Student: The target is a single-stranded DNA-binding protein from Burkholderiales: MASVNKVILVGNLGRDPETRFAPSGSAICNITLATSRNWKDKSSGEKREETEWHRVVFYDKLAEIAGEYLKKGRPVYVEGRLKTRKWTDKDGVEKYTTEIIAEEMQLLGGRDGGGGGGADDEGYSRNREADSGRAPSRPAPSRAPAAAASKPASDFSDMDDDIPF

The starting binder is an 82-residue minibinder: GGYPNMSRAEYLRERRRLLDDIKAVFRLYANIETDDEYMPFYDAMEAVAEEYAGLPGDIEEEVKEIRRAYERYLRRKARRRQ

Predicted structure:
Amino acid sequence: MASVNKVILVGNLGRDPETRFAPSGSAICNITLATSRNWKDKSSGEKREETEWHRVVFYDKLAEIAGEYLKKGRPVYVEGRLKTRKWTDKDGVEKYTTEIIAEEMQLLGGRDGGGGGGADDEGYSRNREADSGRAPSRPAPSRAPAAAASKPASDFSDMDDDIPF
Amino acid sequence: GGYPNMSRAEYLRERRRLLDDIKAVFRLYANIETDDEYMPFYDAMEAVAEEYAGLPGDIEEEVKEIRRAYERYLRRKARRRQ
Repeated sequence: MASVNKVILVGNLGRDPETRFAPSGSAICNITLATSRNWKDKSSGEKREETEWHRVVFYDKLAEIAGEYLKKGRPVYVEGRLKTRKWTDKDGVEKYTTEIIAEEMQLLGGRDGGGGGGADDEGYSRNREADSGRAPSRPAPSRAPAAAASKPASDFSDMDDDIPF
Repeated sequence: GGYPNMSRAEYLRERRRLLDDIKAVFRLYANIETDDEYMPFYDAMEAVAEEYAGLPGDIEEEVKEIRRAYERYLRRKARRRQ
């Protein structure tokens, strides 16, 4: 049975990307992406504008790139797939969140961004990974976010038999 | 800044409620050992932060700090097993 699950977005970030690390050390980066749709209302003739906000999640290498290069307000091209995750809220109620899992990304601000202009073109495509080489060493995601330097909100170390509170 | 529409007693009750809700999330997600289990915990914590975003102070950052502390605990726990 054939099926397609594909999303393609070109839009602007609503705020700076948020990068974090799973227990394995794998990078995860979240953004909120705005897209706008403009058309004329057939019945009234008035121009209309509609903005939709999308939750986009990047994993692993794409998360590292997204977290490093994306900024609030900047344009980006994203391809991916829809995924709905089930989770349980504080009251034990099951909830569902639909996100876009990014599979490809291209930076679109090259004309004013400068830094990655040449690399954005096609070297970013996964079909051309010749010897542009990836460091064999672990990427930055193994940098422990423990350097967050925030004071502990509470002492978790003495609550072994209870949840950390 | 203050709360033009909230008394001091009401503010303290809301702060207590926030902390109780965070504890509830930690209880629900006490056994995060795989990456698949991490994303639901993140969702639950984001939902708490959103619910209390109207309180004075930087609630979003406060909840993030608490979440990061738990993430450090999880990494330390995982390192001991590895």

Where do they meet?

Tutor: Mostly on the target's strands and loops, around Arg20, Ile28, Arg85, Trp87 and Lys90, with further contacts at its C-terminal tail. Nothing here is measured: the structures and all effects on binding are computed. Each design edits the reference, the best binder so far, and its edits are dropped unless it becomes the new reference.

Student: What do D35P and E46T do?

Tutor: Predicted affinity decreases. In helix 2, binder Pro35 touches target Ala22, Ile28 and Tyr59 but loses aspartate's hydrogen bonds to target Ser24. Thr46 removes a negative charge near target Glu18, yet makes no stable contact.

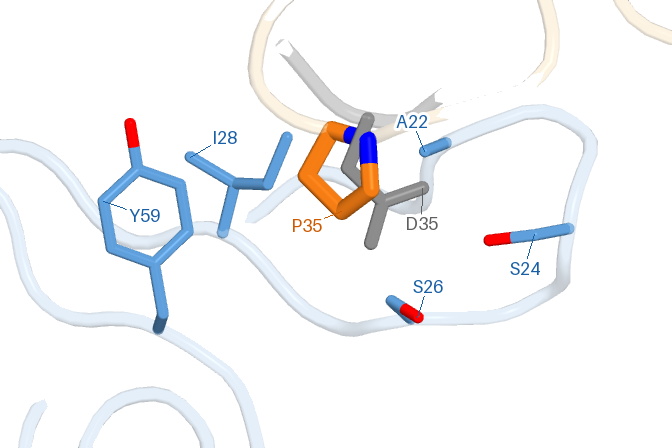
D35P near target Ser24, Ile28 and Tyr59, with the old binder overlaid on the new pose; old side chains are gray, new ones orange and target residues blue. Each close-up shows one of several predicted models, with close polar atoms joined by dashes; the text follows the consensus of the predictions, so the two can differ.

Student: And A44G with E60Q?

Tutor: Predicted affinity is essentially unchanged. Without its methyl group, binder position 44 only grazes target Trp87, and Gln60 gives up a salt bridge to target Arg15. Neither contact seems essential.

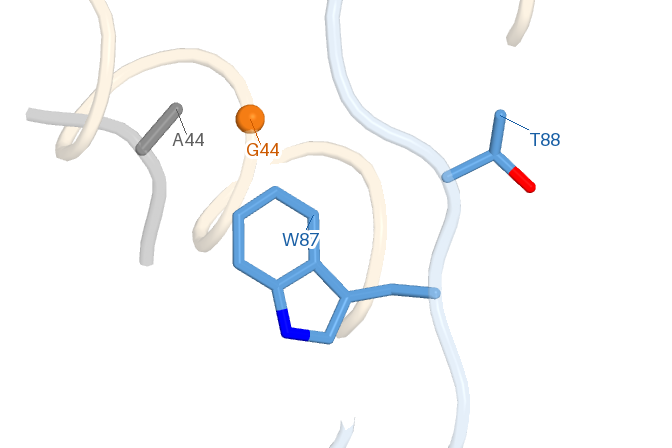
A44G beside target Trp87 and Thr88.

Student: What about V25E and Y29W?

Tutor: The modelled interface deteriorates sharply, leaving no reliable binding arrangement. Binder Val25 rests against target Lys90 in the reference, while loop residue Tyr29 hydrogen-bonds to the backbone of target Thr88. Tryptophan lacks tyrosine's hydroxyl and glutamate charges a nonpolar contact, so either could be responsible.

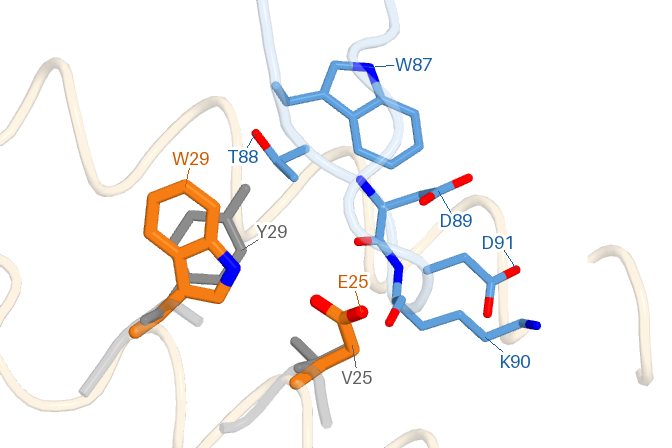
Y29W and V25E overlaid on the reference pose near target Thr88 and Lys90.

Student: How do I32A and E46M fare?

Tutor: Predicted affinity falls steeply, and the binder's placement becomes uncertain. Its Ile32 only brushes target Pro23, and its Glu46 faces the like charge of target Glu18, so the old contacts do not explain the loss.

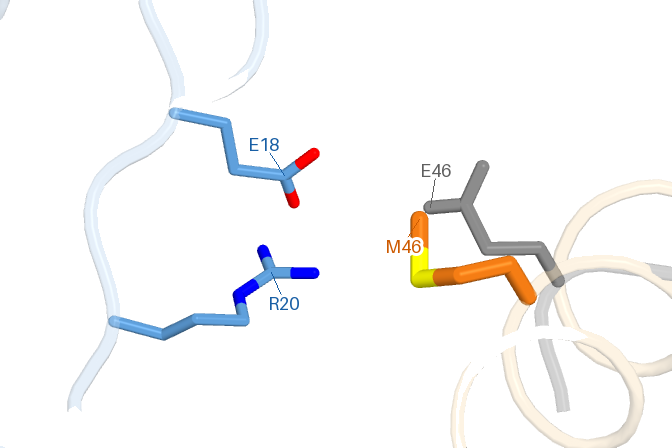
E46M overlaid on the reference pose near target Glu18 and Arg20.

Student: What happens with I22H and Y38R?

Tutor: They are expected to reduce affinity greatly, with no trustworthy complex. Binder Ile22 normally meets target Phe165, and binder Tyr38 lies against target Arg20, Pro23 and Ile28. Histidine makes the first contact more polar, while arginine may be repelled by target Arg20.

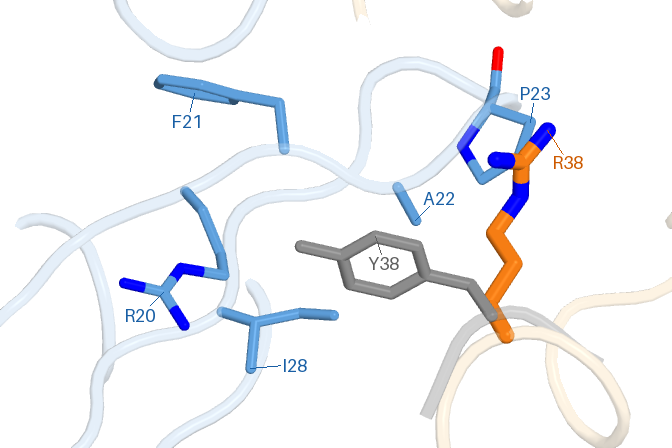
Y38R overlaid on the reference pose near target Arg20, Pro23 and Ile28.

Student: And L28A with Y42Q?

Tutor: The modelled interface deteriorates. Binder Ala28 loses leucine's contacts with target Thr88 and Lys90. Gln42 stays against target Arg20 and hydrogen-bonds to it instead of target Glu18. Binder Glu46 gains a salt bridge to target Arg55, but the lost side-chain bulk may matter more.

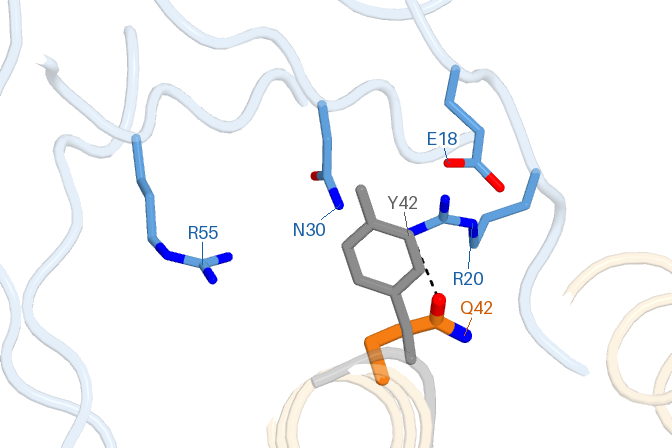
Y42Q near target Glu18, Arg20 and Arg55.

Student: What about P40V and A47R?

Tutor: Predicted affinity drops heavily, and no dependable pose emerges. Binder Pro40 and Ala47 both sit against target Trp87. A long, charged arginine might crowd that ring, though valine's share is unknown.

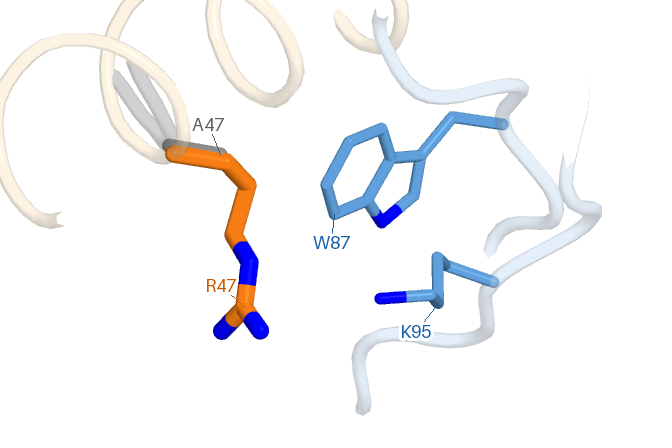
A47R overlaid on the reference pose near target Trp87 and Lys95.

Student: How do E65R and L74F fare?

Tutor: The modelled interface improves, and this becomes the reference. In helix 3, binder Phe74 reaches target Pro23, where leucine had no stable contact, and binder Ala78 joins it as the binder repositions. Aromatic rings stack well on proline, a plausible explanation. Position 65 has no lasting target contact either way, but an indirect contribution remains possible.

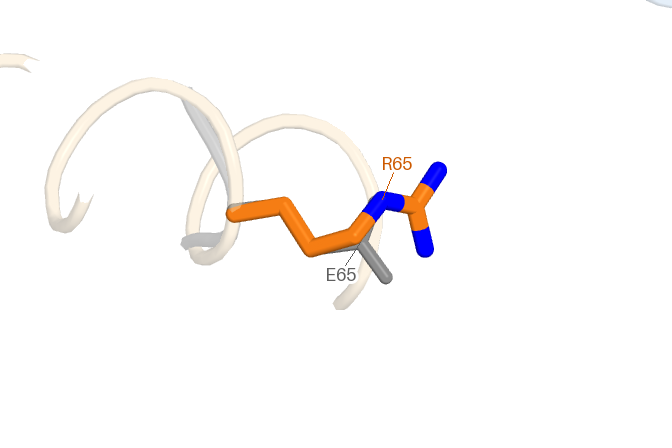
E65R, with the old binder overlaid on the new pose and no target residue close enough to draw.

Student: What do A24V and Y29I do?

Tutor: They are expected to reduce affinity severely, and the docking becomes unreliable. Binder Ala24 only skims target Lys90. Isoleucine's side chain cannot reproduce binder Tyr29's hydrogen bond to target Thr88, which may be the cost.

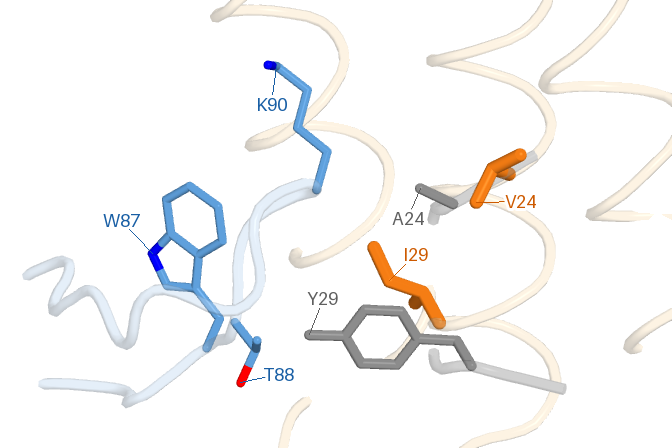
Y29I and A24V overlaid on the reference pose near target Thr88 and Lys90.

Student: And M39Q with E71R?

Tutor: Predicted affinity decreases. Binder Gln39 hydrogen-bonds to target Arg20 and Tyr59 and still touches target Arg85, but loses methionine's contact with target Ile28. Arg71, replacing a marginal contact, forms a salt bridge with target Glu18. New polar bonds may not repay a lost hydrophobic contact, since polar groups must first shed water.

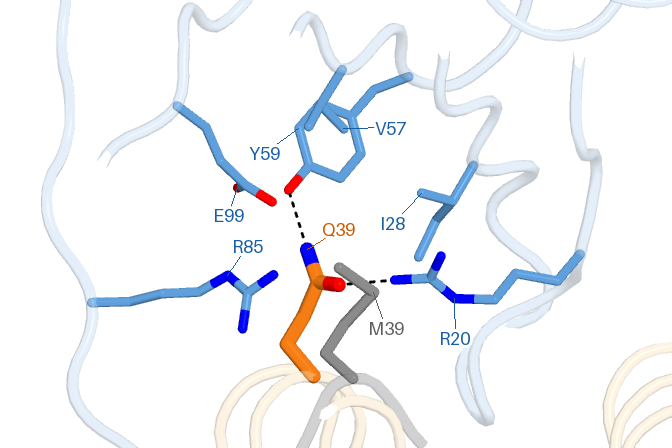
M39Q among target Arg20, Ile28, Tyr59 and Arg85.

Student: What happens with R15L and E46P?

Tutor: The modelled interface deteriorates greatly. Neither new residue holds a target contact, and binder Arg75 slips off target Phe21. Proline may distort helix 2, although binder position 15 could matter too.

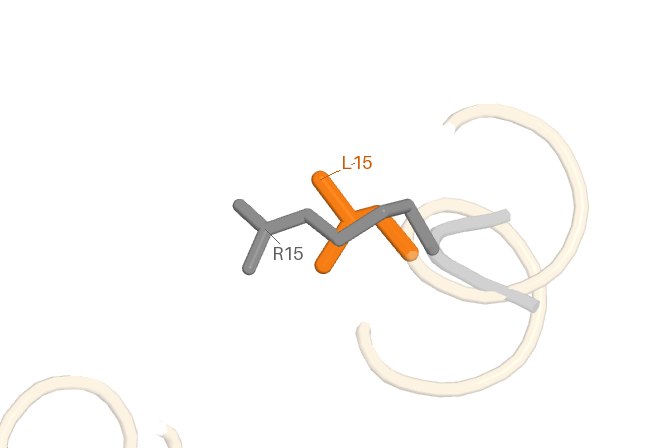
R15L, with the old binder overlaid on the new pose and no target residue close enough to draw.

Student: What about V48N and R75K?

Tutor: A large decrease in affinity is predicted. Polar Asn48 retains little of valine's contact with target Lys90, and Lys75 loses arginine's contacts with target Phe21 and Pro23. Lysine keeps the charge but lacks the flat group that can stack against rings. Binder Asp43 also loses its salt bridge to target Arg55.

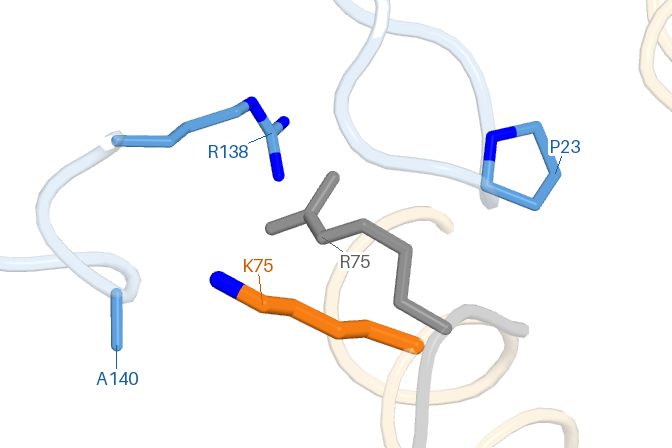
R75K, with the old binder overlaid on the new pose, near target Pro23, Arg138 and Ala140.

Student: And Y29K with A47L?

Tutor: Predicted affinity plunges, and the binder finds no convincing position. The edits replace binder Tyr29, the partner of target Thr88, and enlarge binder Ala47 against target Trp87. Both positions again look sensitive, though their effects cannot be separated.

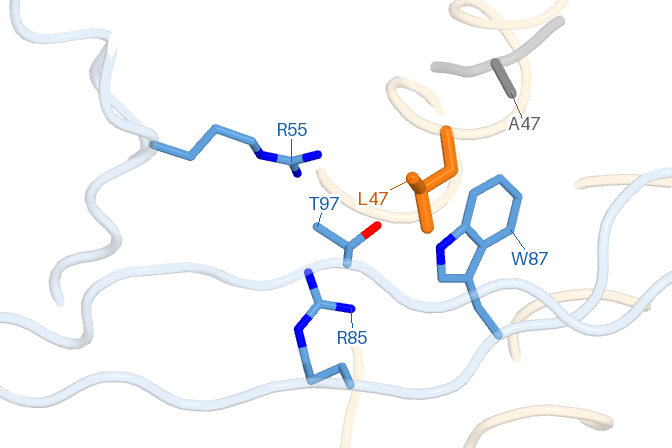
A47L overlaid on the reference pose near target Arg85, Trp87 and Thr97.

Student: How do G57V and E71Q fare?

Tutor: The modelled interface deteriorates badly, with no credible placement. Binder Gly57 only grazes target Pro141, as binder Glu71 does target Arg20 and Phe21, so contacts explain little. Valine might strain a backbone shape that suits glycine.

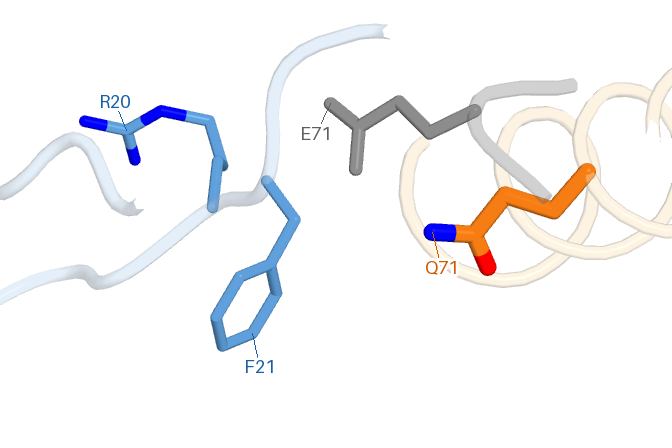
E71Q overlaid on the reference pose near target Arg20 and Phe21.

Student: What do Y38E and A44T do?

Tutor: They are expected to reduce affinity substantially, and the pose is unresolved. Binder Tyr38 covers target Arg20, Ala22, Pro23 and Ile28. Designs with either charge here fare poorly, suggesting that the ring's broad surface matters, but Thr44 could also crowd target Trp87.

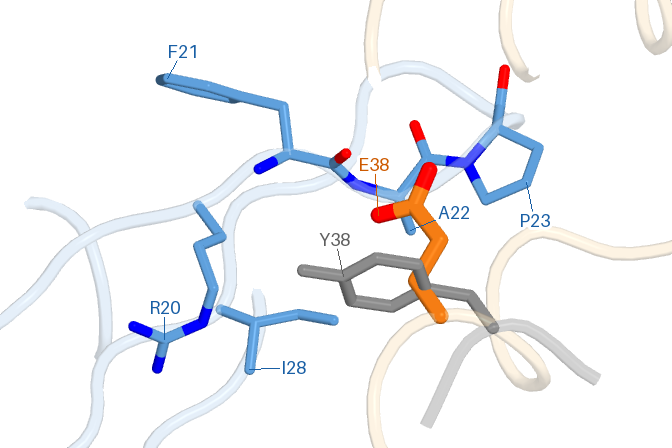
Y38E overlaid on the reference pose near target Arg20, Ala22, Pro23 and Ile28.

Student: And Y42D with R67Y?

Tutor: Predicted affinity decreases sharply, without a well-defined complex. Tyr67 removes a positive charge near target Arg20. However, binder Tyr42 hydrogen-bonds to target Glu18 and touches target Arg20 and Asn30; aspartate offers less surface and might repel that glutamate.

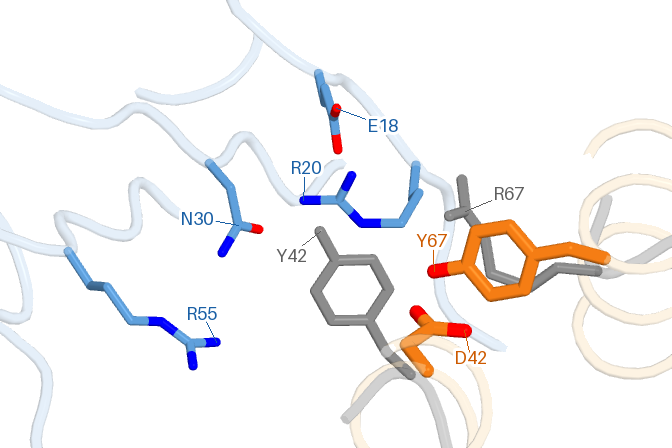
Y42D and R67Y overlaid on the reference pose near target Glu18, Arg20 and Asn30.

Student: What about A44I and E51D?

Tutor: The modelled interface deteriorates markedly, and the binder docks differently. Its residue 44 leaves target Trp87 for target Arg20, Ala22 and Ile28, while residue 51 trades a salt bridge with target Lys90 for a hydrogen bond to target Ser24. Isoleucine may be too bulky for the original fit, or aspartate too short.

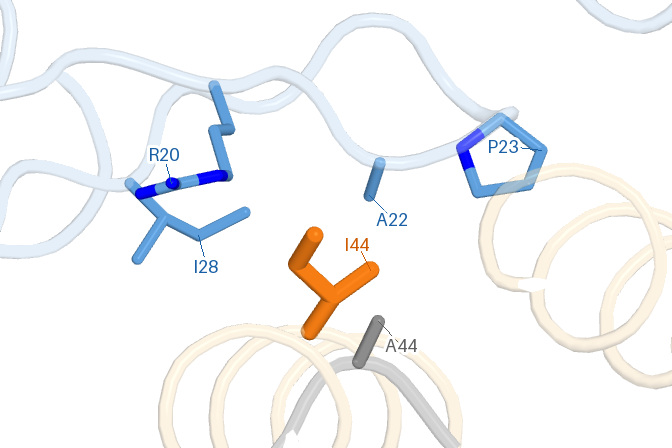
A44I, with the old binder overlaid on the new pose, near target Arg20, Ala22 and Ile28.

Student: What happens with D35A and P40D?

Tutor: Predicted affinity increases, making this the reference. Binder Asp40 keeps proline's contact with target Trp87 and adds a salt bridge to target Arg85. Ala35 gives up hydrogen bonds to target Ser24 and meets target Ile28 and Tyr59. Meanwhile, binder Glu33 bonds to that serine, binder Asp36 pairs with target Lys83, and binder Tyr42 loses its bond to target Glu18. Better charge matching may help, but neither edit is isolated. Pro35 reaches the same hydrophobic pair in a poorer design, so that contact alone is no guarantee.

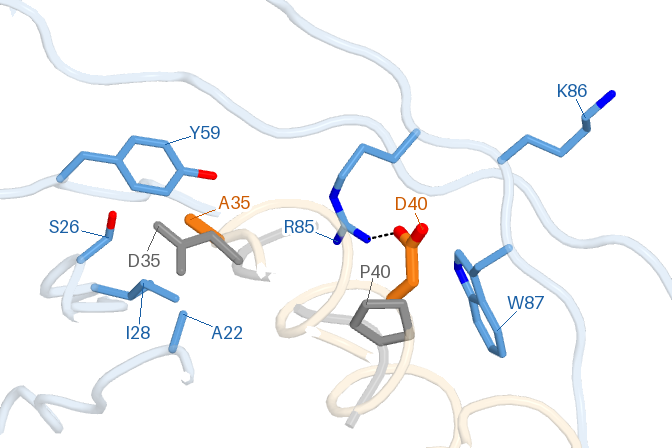
D35A and P40D near target Ile28, Tyr59, Arg85 and Trp87.

Student: Which design is best overall?

Tutor: That one, carrying D35A, P40D, E65R and L74F. Its modelled interface is confident and greatly improved over the start: GGYPNMSRAEYLRERRRLLDDIKAVFRLYANIETADEYMDFYDAMEAVAEEYAGLPGDIEEEVKRIRRAYERYFRRKARRRQ

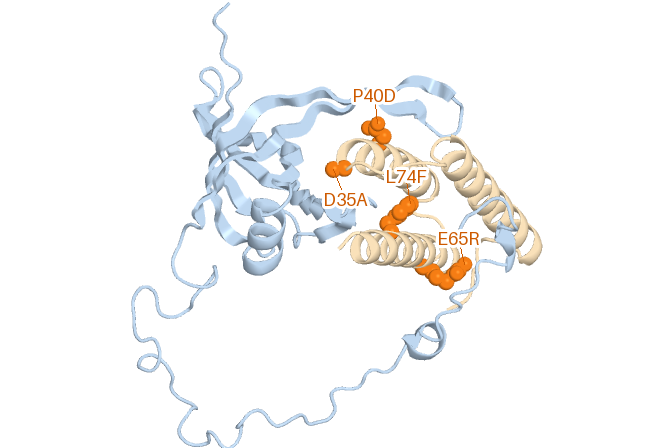
The final complex, with the target pale blue, the binder pale orange and side chains differing from the start as orange spheres.

Student: What does this target want from a binder?

Tutor: The predictions favor acidic residues facing its positive charges: binder Asp36 at Lys83, Asp40 and Asp43 at Arg85, and Asp21 and Glu51 at Lys90. They favor small residues at binder 44 and 47 against target Trp87, and nonpolar ones at 25, 28 and 48 along target Lys90.

They also favor binder Ala35, Tyr38 and Met39 around target Ile28, Tyr42 at target Arg20, and Tyr29 bonding to target Thr88. Binder Phe74 and Arg75 cover target Pro23 and Phe21, while binder Phe26 meets the hydrophobic tail.

They disfavor bulk at binder 44 or 47, charge at 38, proline within helix 2 at 46, and trading hydrophobic contacts for polar ones. Because the edits come in pairs, each single-position preference remains an inference.